Designing a minibinder against a carboxypeptidase regulatory-like domain-containing protein

The surface this binder covers is made largely of loops, with charged side chains beside aromatic ones, and extends to a hydrophobic stretch near the N-terminus. It belongs to a carboxypeptidase regulatory-like domain-containing protein from Bacteroidota. All structures and binding effects here are computed, not measured.

Target: MKNLLLFCVLLLFVSCNSDTNGIPCTEEARAGLNVTVRDAQTTNYLGIGTTIVATDGTYSETLQFIEGIIPSFAGAWEREGNYTLTVSAQGFTTFVSETITVASDECHVIPQQVEISLQPE

Starting binder, the first lead: NKKGKELLEALDEAYEKKKNQPELFAKEFVKRLKEKGLEDYLKELIERAKRNGKDKDLRRFARYLKIFAKSKDAEQRYHVYLAARNILIDLIAQ

1. Problem: What do A26E, E39S, D55W and Y64H do across binder helices 2 to 4? Solution: Predicted affinity falls sharply, and the starting design stays. Only Y64 had a steady contact, packing against and hydrogen-bonding to target E78. The variant cannot be placed reliably, so the cause is uncertain.

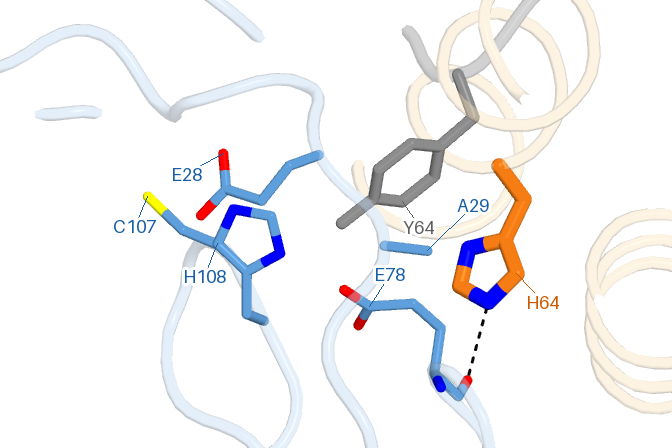
Y64H is shown with target E78 and C107, with the old side chain gray, the new one orange and target residues blue. Each close-up shows one of several predicted models, with close polar atoms joined by dashes; the text follows the consensus of the predictions, so the two can differ.

2. Problem: How do L65F and K70R in helix 4 fare with D90I in helix 5? Solution: They are expected to hurt and are dropped. Salt bridges from K70 to target E27 and from D90 to target R79 disappear. Isoleucine cannot pair with a charge, and arginine, though positive, may fit differently from lysine.

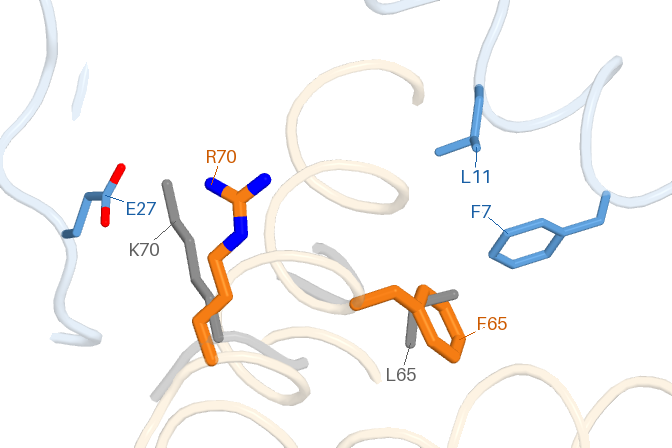
L65F and K70R appear with target F7, L11 and E27.

3. Problem: What follows from A62E and Y64F in helix 4, plus Q76H in helix 5? Solution: Predicted affinity rises greatly, making this the current lead. In a shifted pose, position 62 trades packing against target L11 for target L12 and a hydrogen bond to the target S15 backbone. H76 bonds to the backbone of target E27, a residue Q76 only grazed. F64 loses its hydrogen bond to target E78 but still packs there. The new backbone bonds may contribute, though no replacement is isolated.

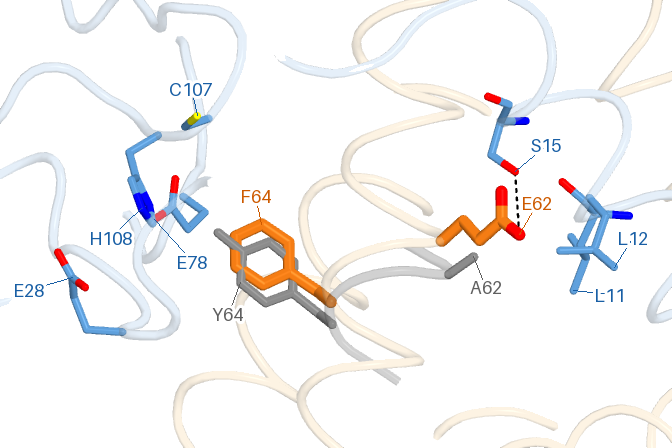
A62E and Y64F appear with target L11, L12, S15 and E78.

4. Problem: What happens with R59N and R60H in helix 4 and N86E in helix 5? Solution: The set is computed to be very unfavorable and is discarded. No reliable pose emerges. R59 and R60 had paired with target E106 and E78, while N86 hydrogen-bonded to target Y59 and the target W77 backbone. Less positive charge probably suits this acidic patch poorly.

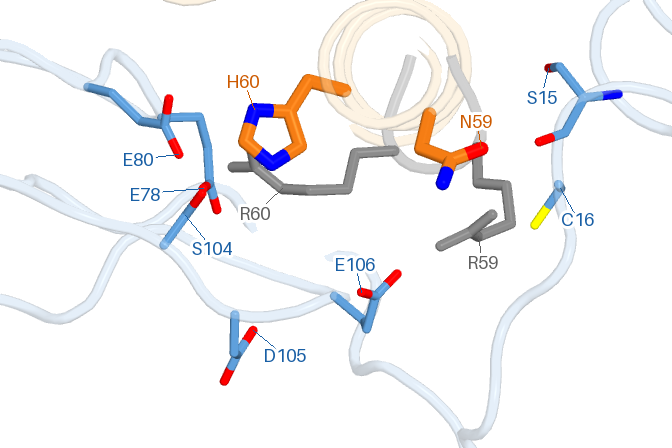
R60H and R59N appear with target E78 and E106.

5. Problem: How does the binder respond to V30A, I46M and Y78E, in helices 2, 3 and 5? Solution: They are expected to help and enter the current lead. A30 gives up packing against target L4 and F7, while M46 reaches target L5, where I46 had only brushed target L11. Binder position 78 has no steady contact either way. Flexible methionine may suit the shifted pose, which also returns I89 to target Y59.

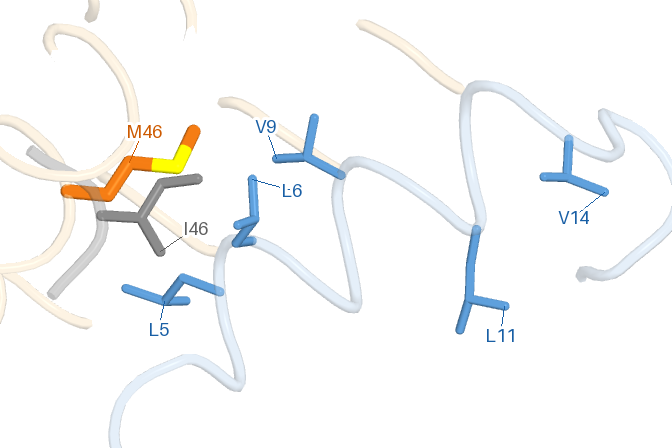
I46M appears with target L5 and L11.

6. Problem: What about K50M in helix 3 with R59L, A69L and K70A in helix 4? Solution: Predicted affinity falls steeply, so the current lead stands. Among these positions, only R59 had a steady contact, a salt bridge to target E106 that leucine cannot make. Binder K56 also loses target E80 and S104, suggesting that polar contacts matter here.

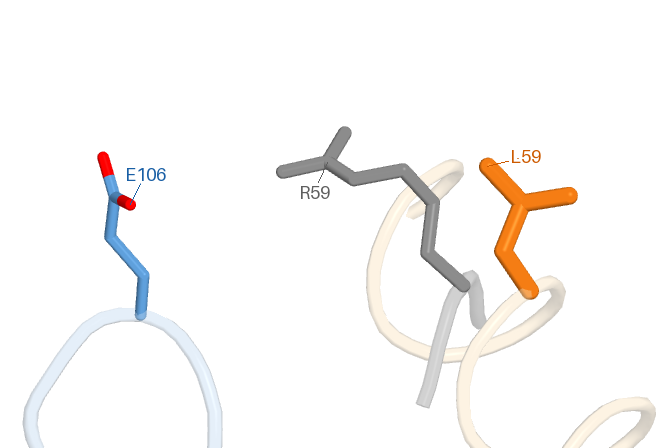
R59L appears with target E106.

7. Problem: What comes of K50R, E62K and N86D, in helices 3, 4 and 5? Solution: Predicted affinity is essentially unchanged, and they are not kept. K62 packs against target L12, which E62 now only grazes in the current lead. D86 swaps asparagine's hydrogen bonds for a salt bridge to target R79, while D90 loses its own. Gains and losses may cancel.

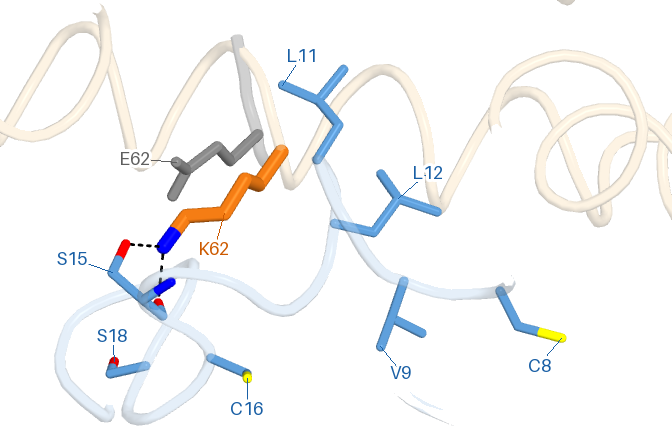
E62K appears with target L11 and L12.

8. Problem: How do K43S and E47R in helix 3 work with R60P in helix 4? Solution: They are expected to hurt badly and are left behind. P60 still packs against target E78 but lacks arginine's salt bridge and backbone hydrogen bond. Proline may also distort the helix, and neighboring R59 loses target E106.

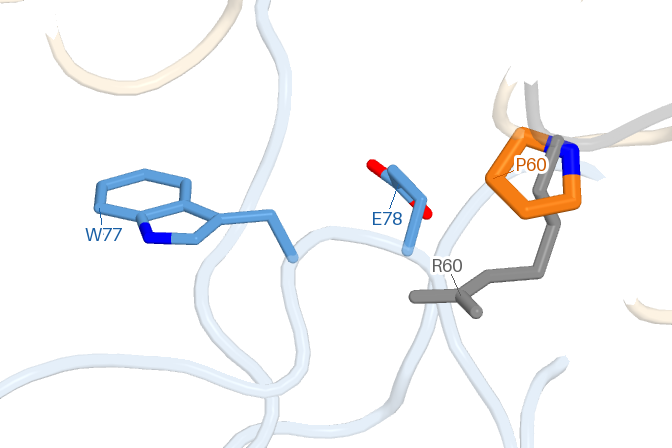
R60P appears with target W77 and E78, with the old binder laid onto the new pose.

9. Problem: What if A30V, M46I and E62A restore three starting residues? Solution: The reversal is computed to be unfavorable, and the current lead remains. V30 regains target F7, but I46 lacks methionine's packing against target L5, and A62 only skims target L11 and V14. The fit along the hydrophobic stretch may be poorer overall.

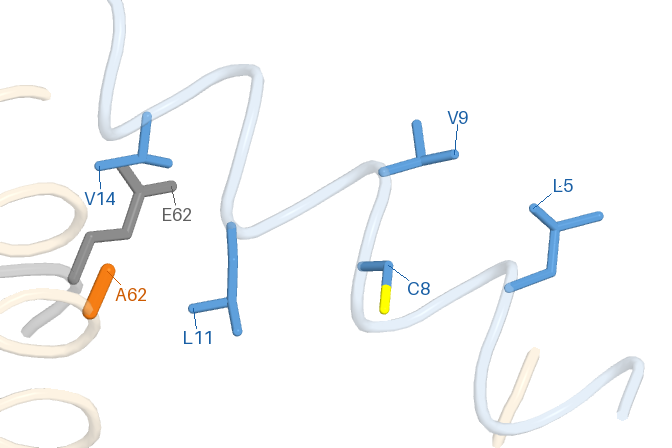
E62A appears with target L11 and V14.

10. Problem: What do K43E and E44K in helix 3 do alongside H76K and L82Q in helix 5? Solution: Predicted affinity falls, and none is retained. K76 loses histidine's bond to the target E27 backbone. Polar Q82 hardly meets target W77, whose broad ring probably prefers leucine's nonpolar packing.

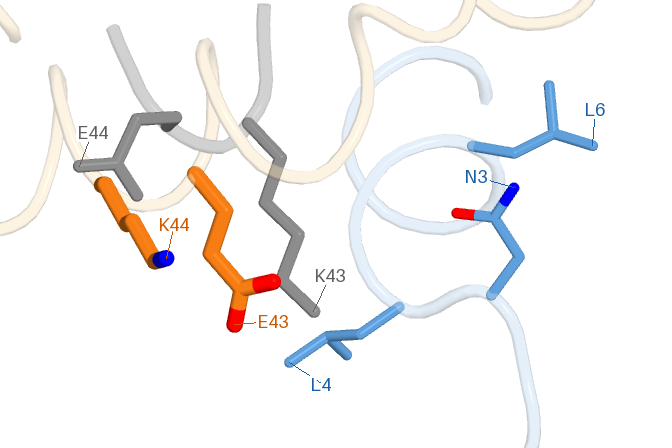
K43E and E44K appear with target N3, L4 and L6.

11. Problem: How does K70T in helix 4 fare with E78L and L82M in binder helix 5? Solution: This round is computed to be strongly unfavorable and is set aside. Binder positions 70 and 78 lack steady contacts before and after, and M82 keeps packing against target W77. The contacts do not explain the result.

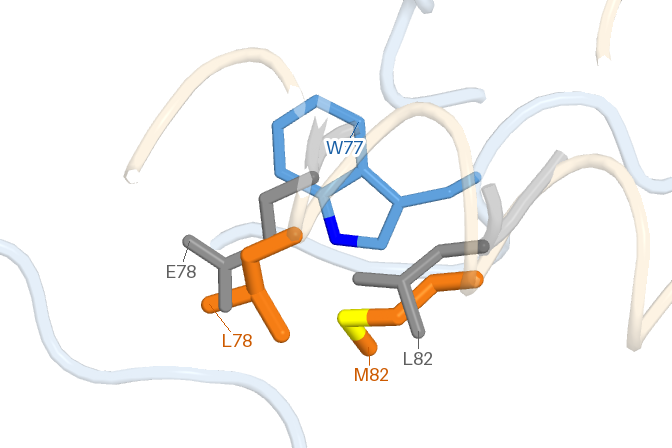
Binder replacements L82M and E78L appear with target W77.

12. Problem: What results from D40E in helix 3 with D55E, R63K and A69E in helix 4? Solution: Predicted affinity rises, and this becomes the current lead. R63 had packed against target C25 and C107 and bonded to the latter's backbone, whereas K63 just brushes target C25. The new glutamates make no steady contacts. As the pose shifts, A83 gains target W77 and K70 again pairs with target E27, but K56 loses target E80 and S104. The benefit may therefore be indirect.

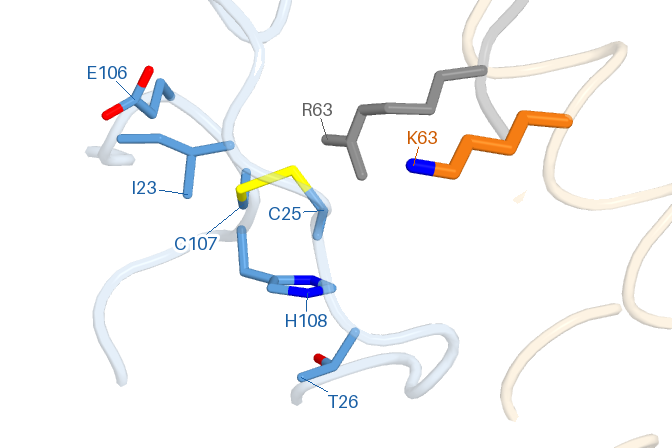
R63K appears with target C25 and C107.

13. Problem: What happens when R60Y, E62M and K70Y in helix 4 join N86L in helix 5? Solution: They are expected to hurt severely and are dropped. No dependable pose results. The new side chains cannot reproduce the salt bridges to target E78 and E27 or asparagine's hydrogen bonds, a plausible combined cause.

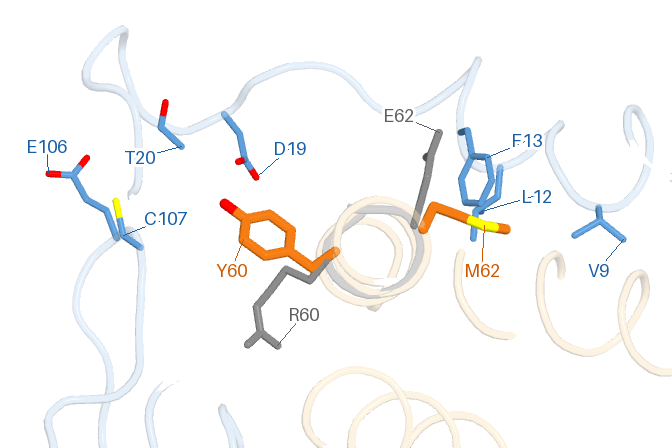
R60Y and E62M appear with target L12, F13 and E106, with the variant laid onto the earlier design's pose.

14. Problem: What about A26M, K70L and L82I, in helices 2, 4 and 5? Solution: Predicted affinity falls a long way, leaving the current lead in place. The variant's placement is uncertain. Leucine cannot keep K70's salt bridge to target E27, and isoleucine may fit target W77 less well than L82 does.

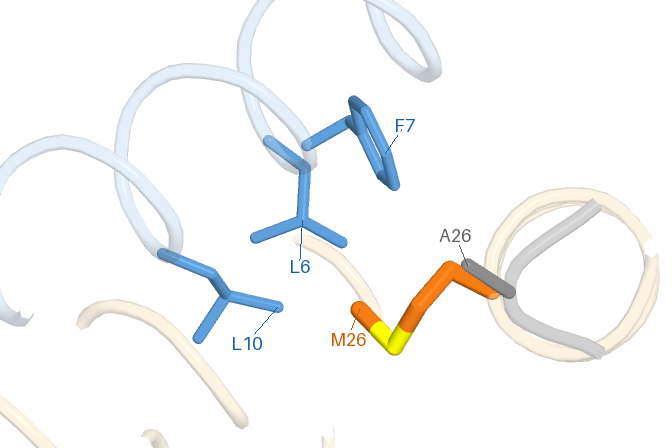
A26M appears with target L6, F7 and L10.

15. Problem: How do K27A, K70D and E78T perform in binder helices 2, 4 and 5? Solution: They are computed to be highly unfavorable and are not adopted. D70 loses the salt bridge to target E27 and may repel that residue. The other two replacements alter only glancing contacts, but the shifted pose also separates A83 from target W77 and I89 from target Y59.

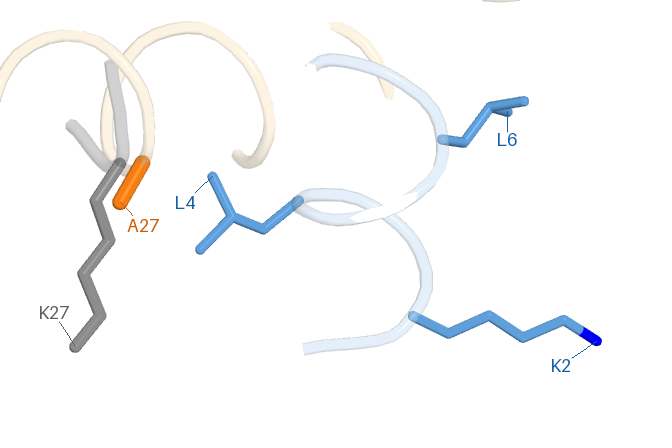
Binder replacement K27A appears with target K2, L4 and L6.

16. Problem: What does K27E in binder helix 2 do with V80P and D90N in helix 5? Solution: A large fall in predicted affinity rules them out. Neutral N90 loses the salt bridge to target R79, while K70 and H76 lose their bonds to target E27. Position 80 touches the target only lightly either way, but proline may disturb its helix.

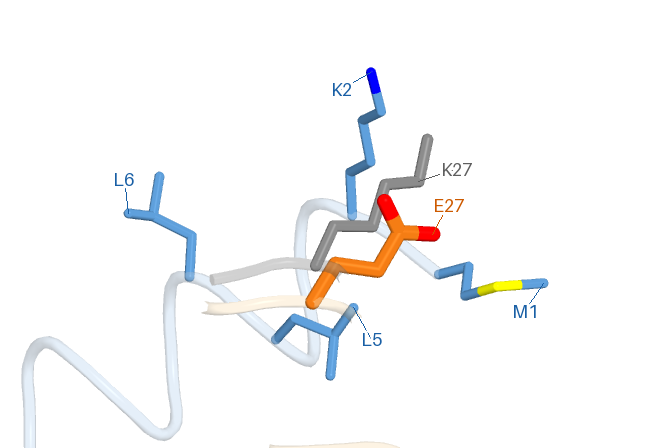
Binder replacement K27E appears with target M1 and K2.

17. Problem: What follows from N20D in a loop with D57R, E62A and K63R in helix 4? Solution: The combination is expected to hurt greatly and is discarded. A62 packs against target V14 but loses glutamate's bond to that backbone and its packing with target L12 and F13. R63 makes only light contacts, and R60 loses its bonds to target E78. Both sets of losses may contribute.

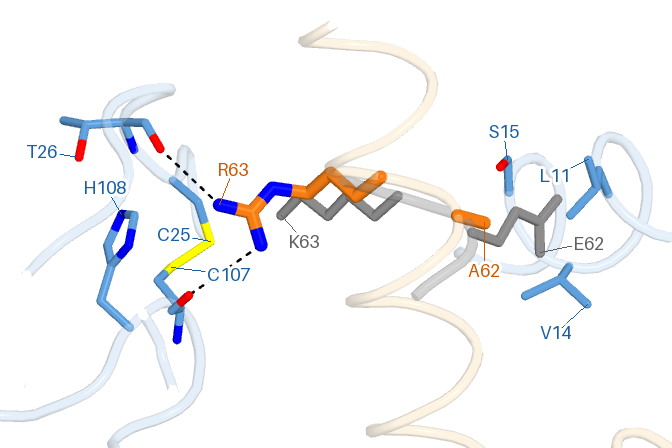
E62A and K63R appear with target V14, C25 and C107.

18. Problem: How does K34L in helix 2 fare with H76Y and N86F in helix 5? Solution: Predicted affinity falls heavily, and the current lead holds. K34 had packed against target L5, H76 bonded to target E27, and N86 to target Y59 and W77. Larger rings may crowd these polar sites, though there is no trustworthy pose to check.

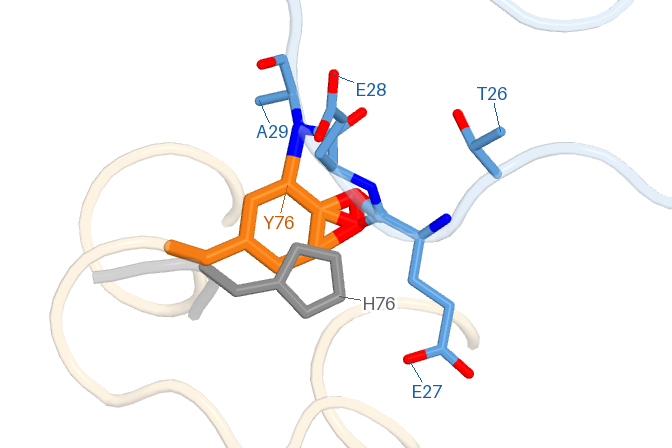
H76Y appears with target T26, E27, E28 and A29.

The best design comes from round 12, with predicted affinity far above the start. It carries V30A, D40E, I46M, D55E, A62E, R63K, Y64F, A69E, Q76H and Y78E.

Final binder: NKKGKELLEALDEAYEKKKNQPELFAKEFAKRLKEKGLEEYLKELMERAKRNGKEKDLRRFEKFLKIFEKSKDAEHREHVYLAARNILIDLIAQ

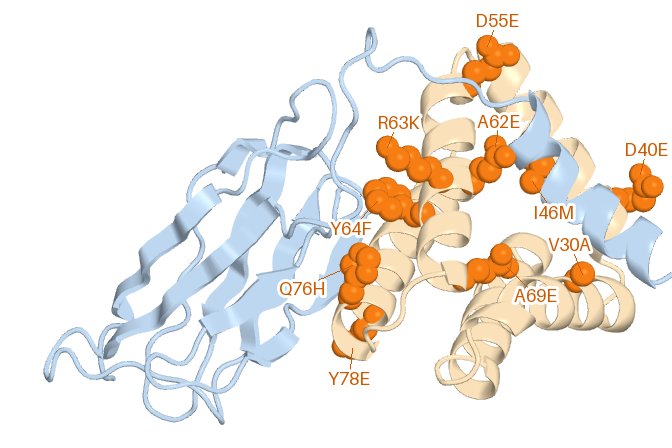
The final complex shows the target in pale blue, the binder in pale orange and side chains that differ from the start as orange spheres.

The predictions favor an interface carried by binder helices 4 and 5, with complementary charges: R60 for target E78, K70 for target E27 and D90 for target R79. They favor hydrogen-bonding side chains at H76 and N86, although aspartate at 86 is tolerated in one combination. Packing comes from F64 against target E78, I67 against target E27, I89 against target Y59, and H79, L82 and A83 around target W77. Along the hydrophobic stretch, the longer side chains of M46 and E62 meet target L12, with E62 also bonding to the target backbone.

Because replacements come in groups, these preferences are inferences. The predictions argue against prolines in the interface helices, removing or reversing paired charges, and putting bulky nonpolar side chains in place of hydrogen-bonding ones.